Student: The target is a bacterial protein with a NifU C-terminal domain, a family associated with iron-sulfur cluster assembly. Its sequence is: MADIPFSNEELKEAVAGVLDEVRPMLQMDGGDVTLIDVRKPVVFVQLQGGCVGCASAGATLKYGIEKALKEKIHPELVVMNVPHGYEDKLDELVKYSF

The starting design is a 66-residue minibinder: HLRLSPETRREIEAVIEWARMILRKARAYLRGESEGAVSPKLARFLLRIARRQLRKIFARARREQQ

Backbone model:
Amino acid sequence: MADIPFSNEELKEAVAGVLDEVRPMLQMDGGDVTLIDVRKPVVFVQLQGGCVGCASAGATLKYGIEKALKEKIHPELVVMNVPHGYEDKLDELVKYSF
Amino acid sequence: HLRLSPETRREIEAVIEWARMILRKARAYLRGESEGAVSPKLARFLLRIARRQLRKIFARARREQQ
């Protein structure tokens, strides 16, 4: 089993670096991403802009972000989109999304 | 000499292996590969995180031997 050798705080810094690198491509498509929190192995983001208004485009962006994180940081990382207003309810999102 | 528990040794080895992965991906970038490649700027950033983690691990191990 692959261990992630970093605290959630350190991993959040690494994730933020990758998100900054991919953000220009998201913005070209009218979208954006906000990093909410990391609770390994889950990376909580909010997708913004044009990608929010189309379910298939949103899924494509989520998958692309997840692929980048797995490839650049750690293969166990997974991405979860946080609906607006749920920023303080991340445990509920994980519980209901499994 | 600093004596390291098996758990601490595994922790250090995991960070080192992670850093080796980042370097391999930086080399892929230099070869012109795009899939999974890590730019030099991102690699430097990620390696700084690994260095900081190693410093924390060794500092903790040193305290545990007092």

Which part of the target are we looking at?

Tutor: The site spans Pro5 and Phe6 in a loop, a helical stretch from Glu10 to Glu21, and helical residues Lys67 and Glu71 to Ile73. All structures and outcomes here come from computed models of the complex, not from measurements. The starting design has no reliably predicted placement on the target.

Student: What happens with lysine in place of Gly36, in the binder's loop?

Tutor: The modelled interaction stays about the same. Neither version settles into a credible pose, so there are no contacts to compare. The starting design remains the running best.

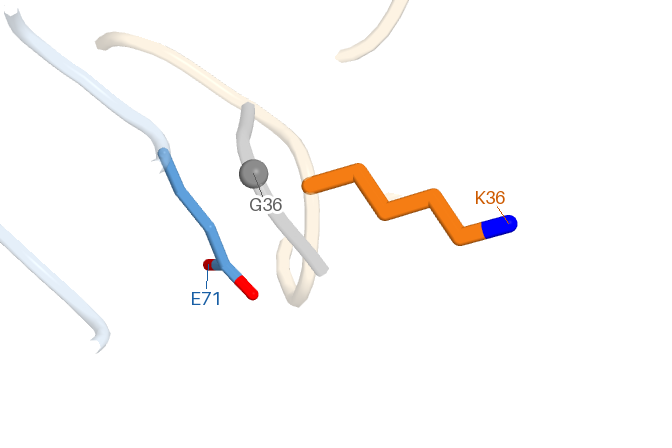
Lysine in place of Gly36 near target Glu71, with the old residue in gray, the new one in orange and the target's residues in blue. Only one of the repeated predictions is pictured each time, with dashes for its possible hydrogen bonds; the discussion ignores those that don't recur across predictions.

Student: And asparagine in place of Lys25, in the binder's first helix?

Tutor: This mutant weakens the modelled interaction and is dropped. It trades a long, positive side chain for a short, neutral one, but with both placements uncertain, no contact explains the loss.

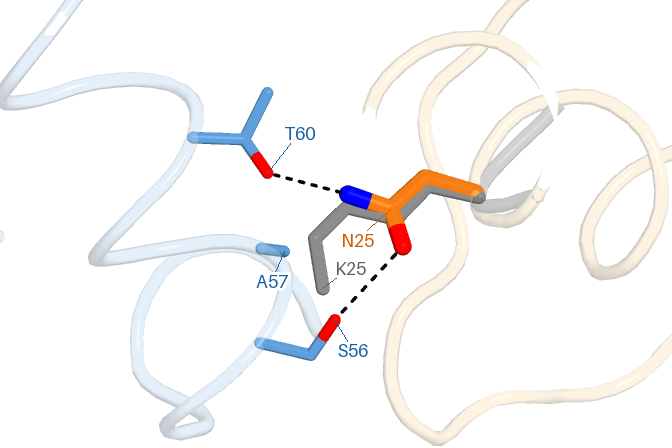
Asparagine in place of Lys25, with the old binder overlaid on the new pose and target Ser56, Ala57 and Thr60 drawn.

Student: What about glutamate in place of Leu42, in the second helix?

Tutor: The modelled interaction gets weaker, so leucine stays. A charge replaces a hydrophobic side chain, though without a dependable pose for either design the cause is unclear.

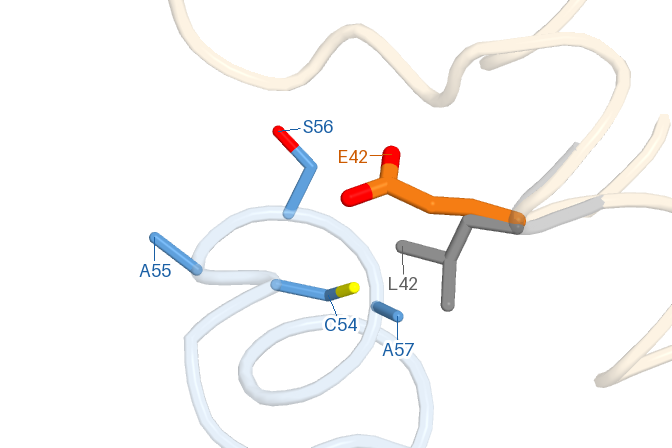
Glutamate in place of Leu42, with the old binder overlaid on the new pose and target Cys54 to Ala57 drawn.

Student: How does leucine in place of Phe45, on that same helix, fare?

Tutor: The modelled interaction becomes much stronger, and this mutant is the new running best. The binder now has a well-defined position, with Leu45 resting against target Glu13. Perhaps the aromatic ring is too bulky to let the helices approach each other, and the smaller leucine makes room.

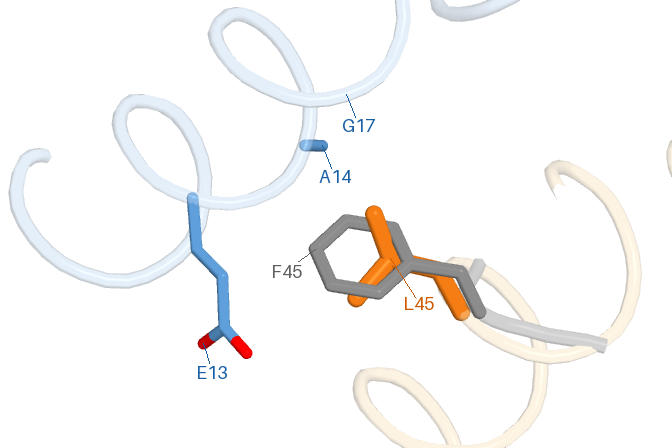
Leucine in place of Phe45, with target Glu13, Ala14 and Gly17.

Student: Suppose we put aspartate in place of Ile22, in the first helix, and glutamate in place of Val38, in the loop.

Tutor: Together they make the modelled interaction much weaker, and neither is kept. Ile22 grazes target Lys72, while Asp22 makes no consistent contact. Glu38 still lies against Lys72, as valine does, but binder Val15 loses target Phe6. Acids near a lysine sound attractive, yet no salt bridge appears, and we cannot divide the blame between the changes.

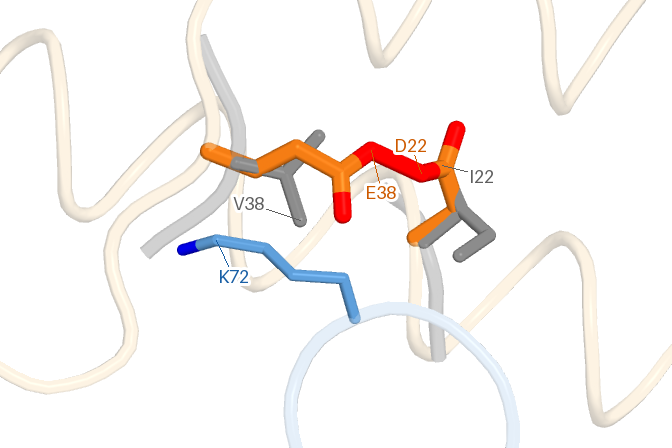
Aspartate in place of Ile22 and glutamate in place of Val38, with target Lys72.

Student: What does isoleucine in place of Arg52, in the second helix, do?

Tutor: It weakens the modelled interaction sharply. Arg52 forms a salt bridge with target Glu13, whereas the short, uncharged isoleucine only brushes target Glu10. Binder Val15 also comes away from target Phe6. The charge pair probably helps hold the binder in position, and arginine stays.

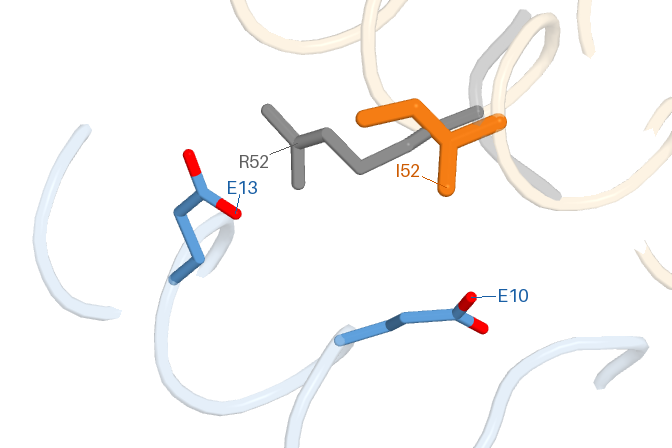
Isoleucine in place of Arg52, with target Glu10 and Glu13.

Student: And histidine in place of Arg52?

Tutor: The modelled interaction is again far weaker, and the pose becomes unreliable. Histidine is polar, but shorter than arginine and mostly neutral. Both replacements suggest that pairing with target Glu13 takes reach and a positive charge, so Arg52 is retained.

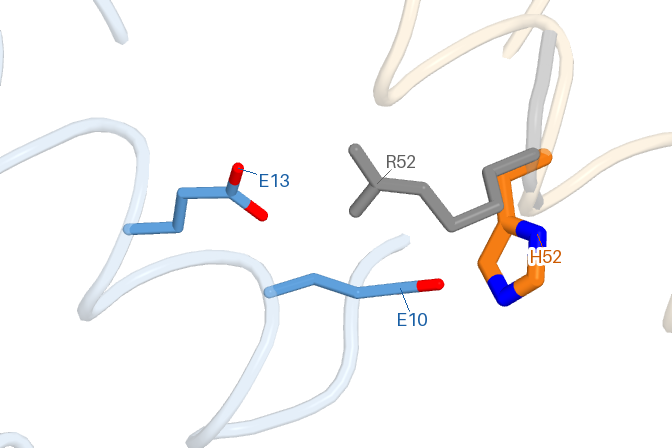
Histidine in place of Arg52, with target Glu10 and Glu13.

Student: What about leucine in place of Ile49, also in the second helix?

Tutor: That gives a weaker modelled interaction. Ile49 packs against target Phe6, Glu13 and Ala14, and leucine gives up Phe6. Elsewhere, binder Ala14 loses target Pro5, binder Val15 loses Phe6, and binder Gln53 loses Glu10. The side chains are the same size but branch differently, so shape seems to matter. Isoleucine stays.

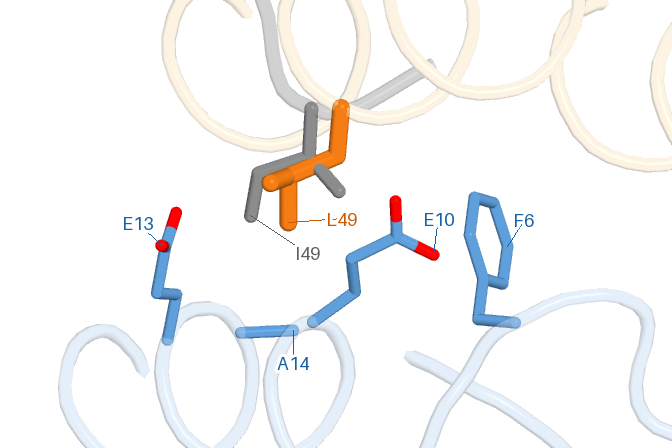
Leucine in place of Ile49, with target Phe6, Glu10, Glu13 and Ala14.

Student: How about arginine in place of the binder's own Glu13, in the first helix, with phenylalanine in place of Leu46, in the second?

Tutor: The modelled interaction gets stronger, and both changes enter the running best. Leu46 contacts target Ala14, while the larger Phe46 also reaches Ile73, plausibly filling a hydrophobic gap. Binder position 13 has no lasting contact either way, though a positive charge could suit this acidic target. The contacts point toward phenylalanine, but neither change appears alone to settle the credit.

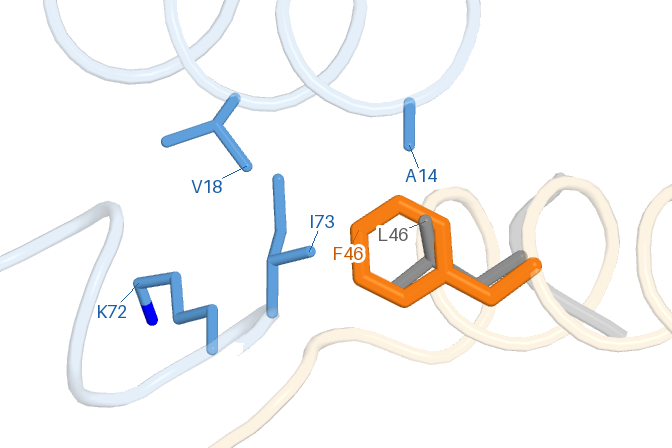
Phenylalanine in place of Leu46, with target Ala14, Val18, Lys72 and Ile73.

Student: Back in the loop, what does glutamine in place of Val38 do?

Tutor: The modelled interaction weakens greatly, so valine is kept. Val38 packs against target Lys72, which glutamine hardly reaches, and the backbone of binder Gly36 loses its hydrogen bond to target Glu71. Binder Leu42 gains contact with Lys72 and binder Arg48 gains a salt bridge to target Glu13, but these do not compensate. A compact, nonpolar residue may seat the loop better, which also fits the earlier glutamate mutant.

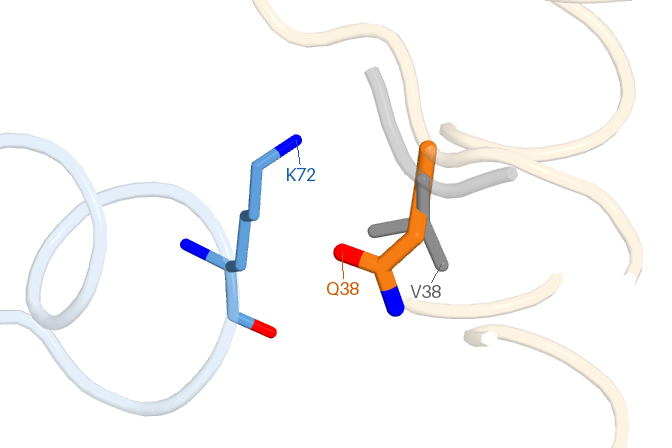
Glutamine in place of Val38, with target Lys72.

Student: And tryptophan in place of Phe46?

Tutor: A much weaker modelled interaction results, and the change is discarded. Phenylalanine's packing against target Ala14 and Ile73 gives way to an uncertain pose. The space probably accepts a single ring but not tryptophan's larger fused pair.

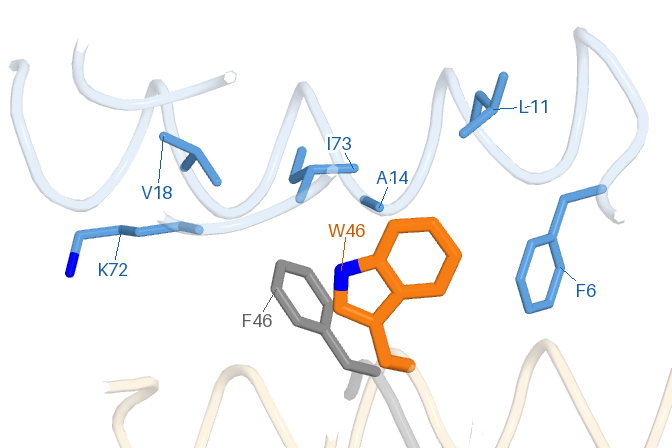
Tryptophan in place of Phe46, with target Phe6, Leu11, Ala14, Val18, Lys72 and Ile73.

Student: What happens with arginine in place of Gln53, in the second helix?

Tutor: This strengthens the modelled interaction and becomes the running best. Gln53 hydrogen-bonds to the backbone of target Pro5 and packs against Phe6 and Glu10. Arginine gives up the hydrogen bond, keeps the packing and adds a salt bridge to Glu10. Its long stem and charged tip appear to suit a spot where an aromatic ring adjoins an acid.

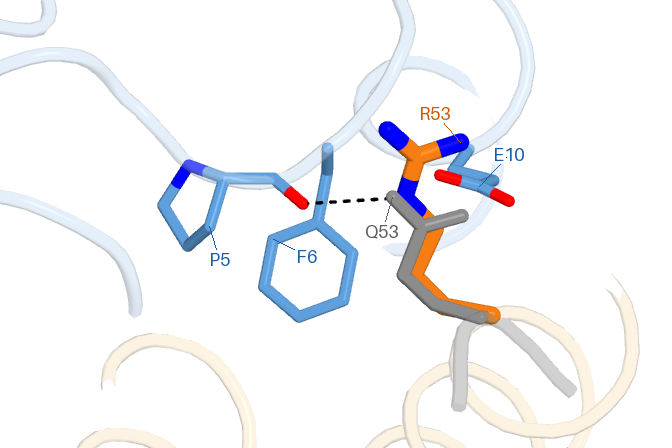
Arginine in place of Gln53, with target Pro5, Phe6 and Glu10.

Student: What if we now restore phenylalanine in place of Leu45?

Tutor: The modelled interaction gets far weaker, and leucine stays. Leu45 only skims target Glu13 and Gly17 in the running best. Phenylalanine presses against both, but binder Leu42 loses target Val18 and Glu21. The ring may prop the helices apart, gaining contact locally at a neighbor's expense.

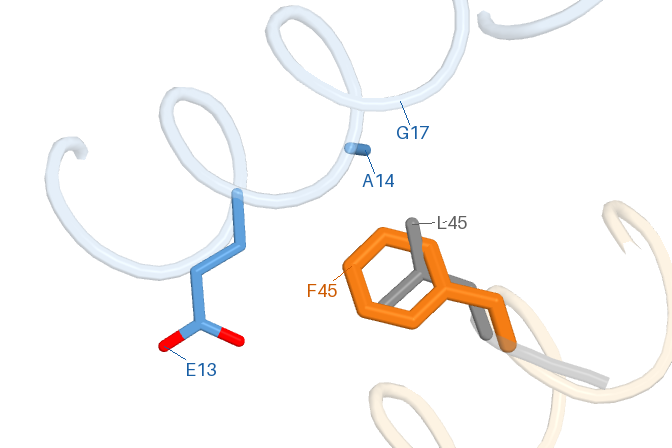
Phenylalanine in place of Leu45, with target Glu13, Ala14 and Gly17.

Student: How does lysine in place of Ile49 turn out?

Tutor: It weakens the modelled interaction heavily and is not kept. Ile49 here sits among target Phe6, Glu10, Glu13 and Ala14, while the lysine mutant has no trustworthy placement. Despite the nearby acids, this position seems to need snug hydrophobic packing, which a flexible, charged side chain supplies poorly.

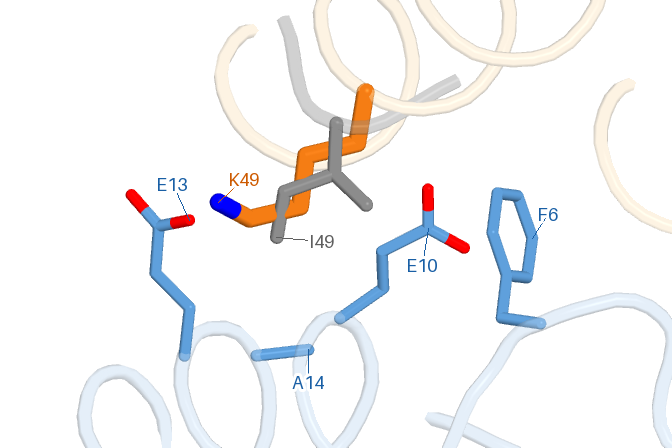
Lysine in place of Ile49, with target Phe6, Glu10, Glu13 and Ala14.

Student: And glycine in place of Leu45?

Tutor: The modelled interaction is essentially unchanged, so the running best keeps leucine. Glycine loses the faint contacts with target Glu13 and Gly17. Binder Phe46 gains target Val18, while binder Leu42 loses Glu21. Since the side chain is dispensable, leucine's earlier benefit probably comes from removing phenylalanine's bulk.

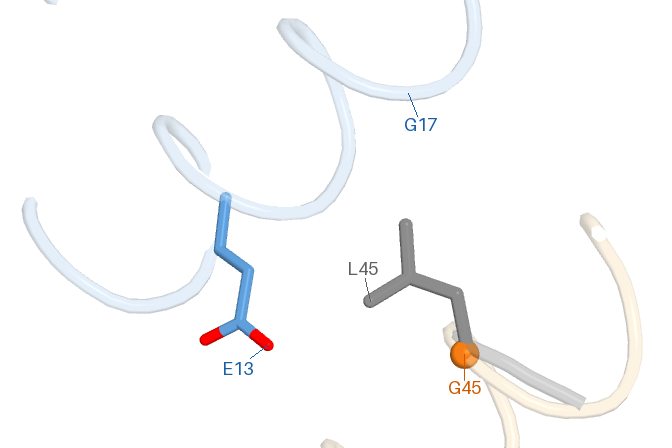
Glycine in place of Leu45, with target Glu13 and Gly17.

Student: What about tyrosine in place of both Lys25, in the first helix, and Glu35, in the loop?

Tutor: The pair leaves the modelled interaction weaker and is dropped. Tyr25 preserves lysine's hydrogen bond to the backbone of target Glu71. Tyr35 removes a negative charge close to Glu71 but makes only marginal contact, and binder Gly36 loses its backbone hydrogen bond to that residue. Disturbing the loop may outweigh any relief from repulsion, though either change could be responsible.

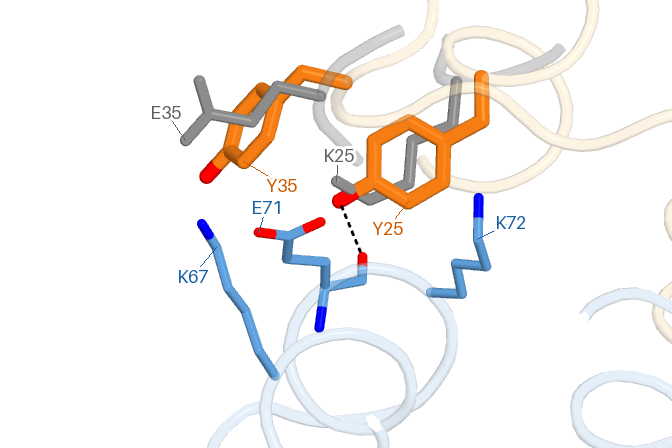
Tyrosine in place of Lys25 and Glu35, with target Lys67, Glu71 and Lys72.

Student: Which design is best overall?

Tutor: The one carrying Arg13, Leu45, Phe46 and Arg53. Its modelled interaction is much stronger than the starting design's, and its interface is confidently predicted. Its sequence is: HLRLSPETRREIRAVIEWARMILRKARAYLRGESEGAVSPKLARLFLRIARRRLRKIFARARREQQ

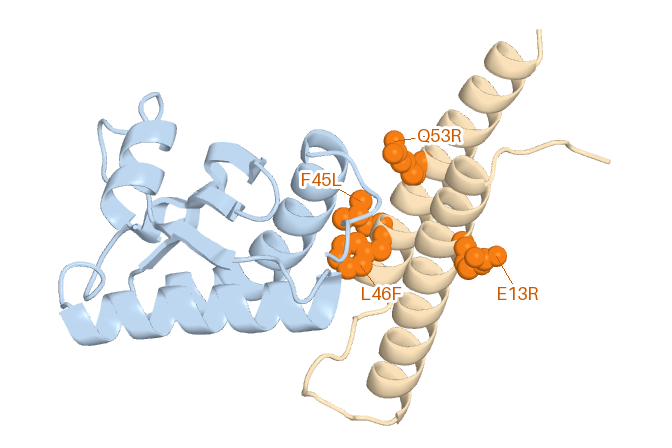
The whole final complex, with the target in pale blue, the binder in pale orange and side chains that differ from the start as orange spheres.

Student: So what does this target want from a binder?

Tutor: The predictions favor a closely fitted hydrophobic face on the second helix: Leu42 against target Gly17, Val18 and Glu21, Phe46 against target Ala14 and Ile73, and Ile49 beside target Phe6 and Ala14. They also favor long, positive side chains next to it, with Arg52 pairing with target Glu13, and Arg53 and Lys56 with target Glu10.

On the first helix, binder Ala14, Val15 and Trp18 cover target Pro5 and Phe6, and Lys25 hydrogen-bonds to the backbone of target Glu71. In the binder's loop, the models favor compact Val38 against target Lys72, with backbone hydrogen bonds from Gly36 and Ala37 to Glu71 and Lys72, and Ser39 bonding to target Glu21.

They disfavor phenylalanine at binder position 45, tryptophan at 46, leucine or lysine at 49, longer polar side chains at 38, and shorter, uncharged ones at 52.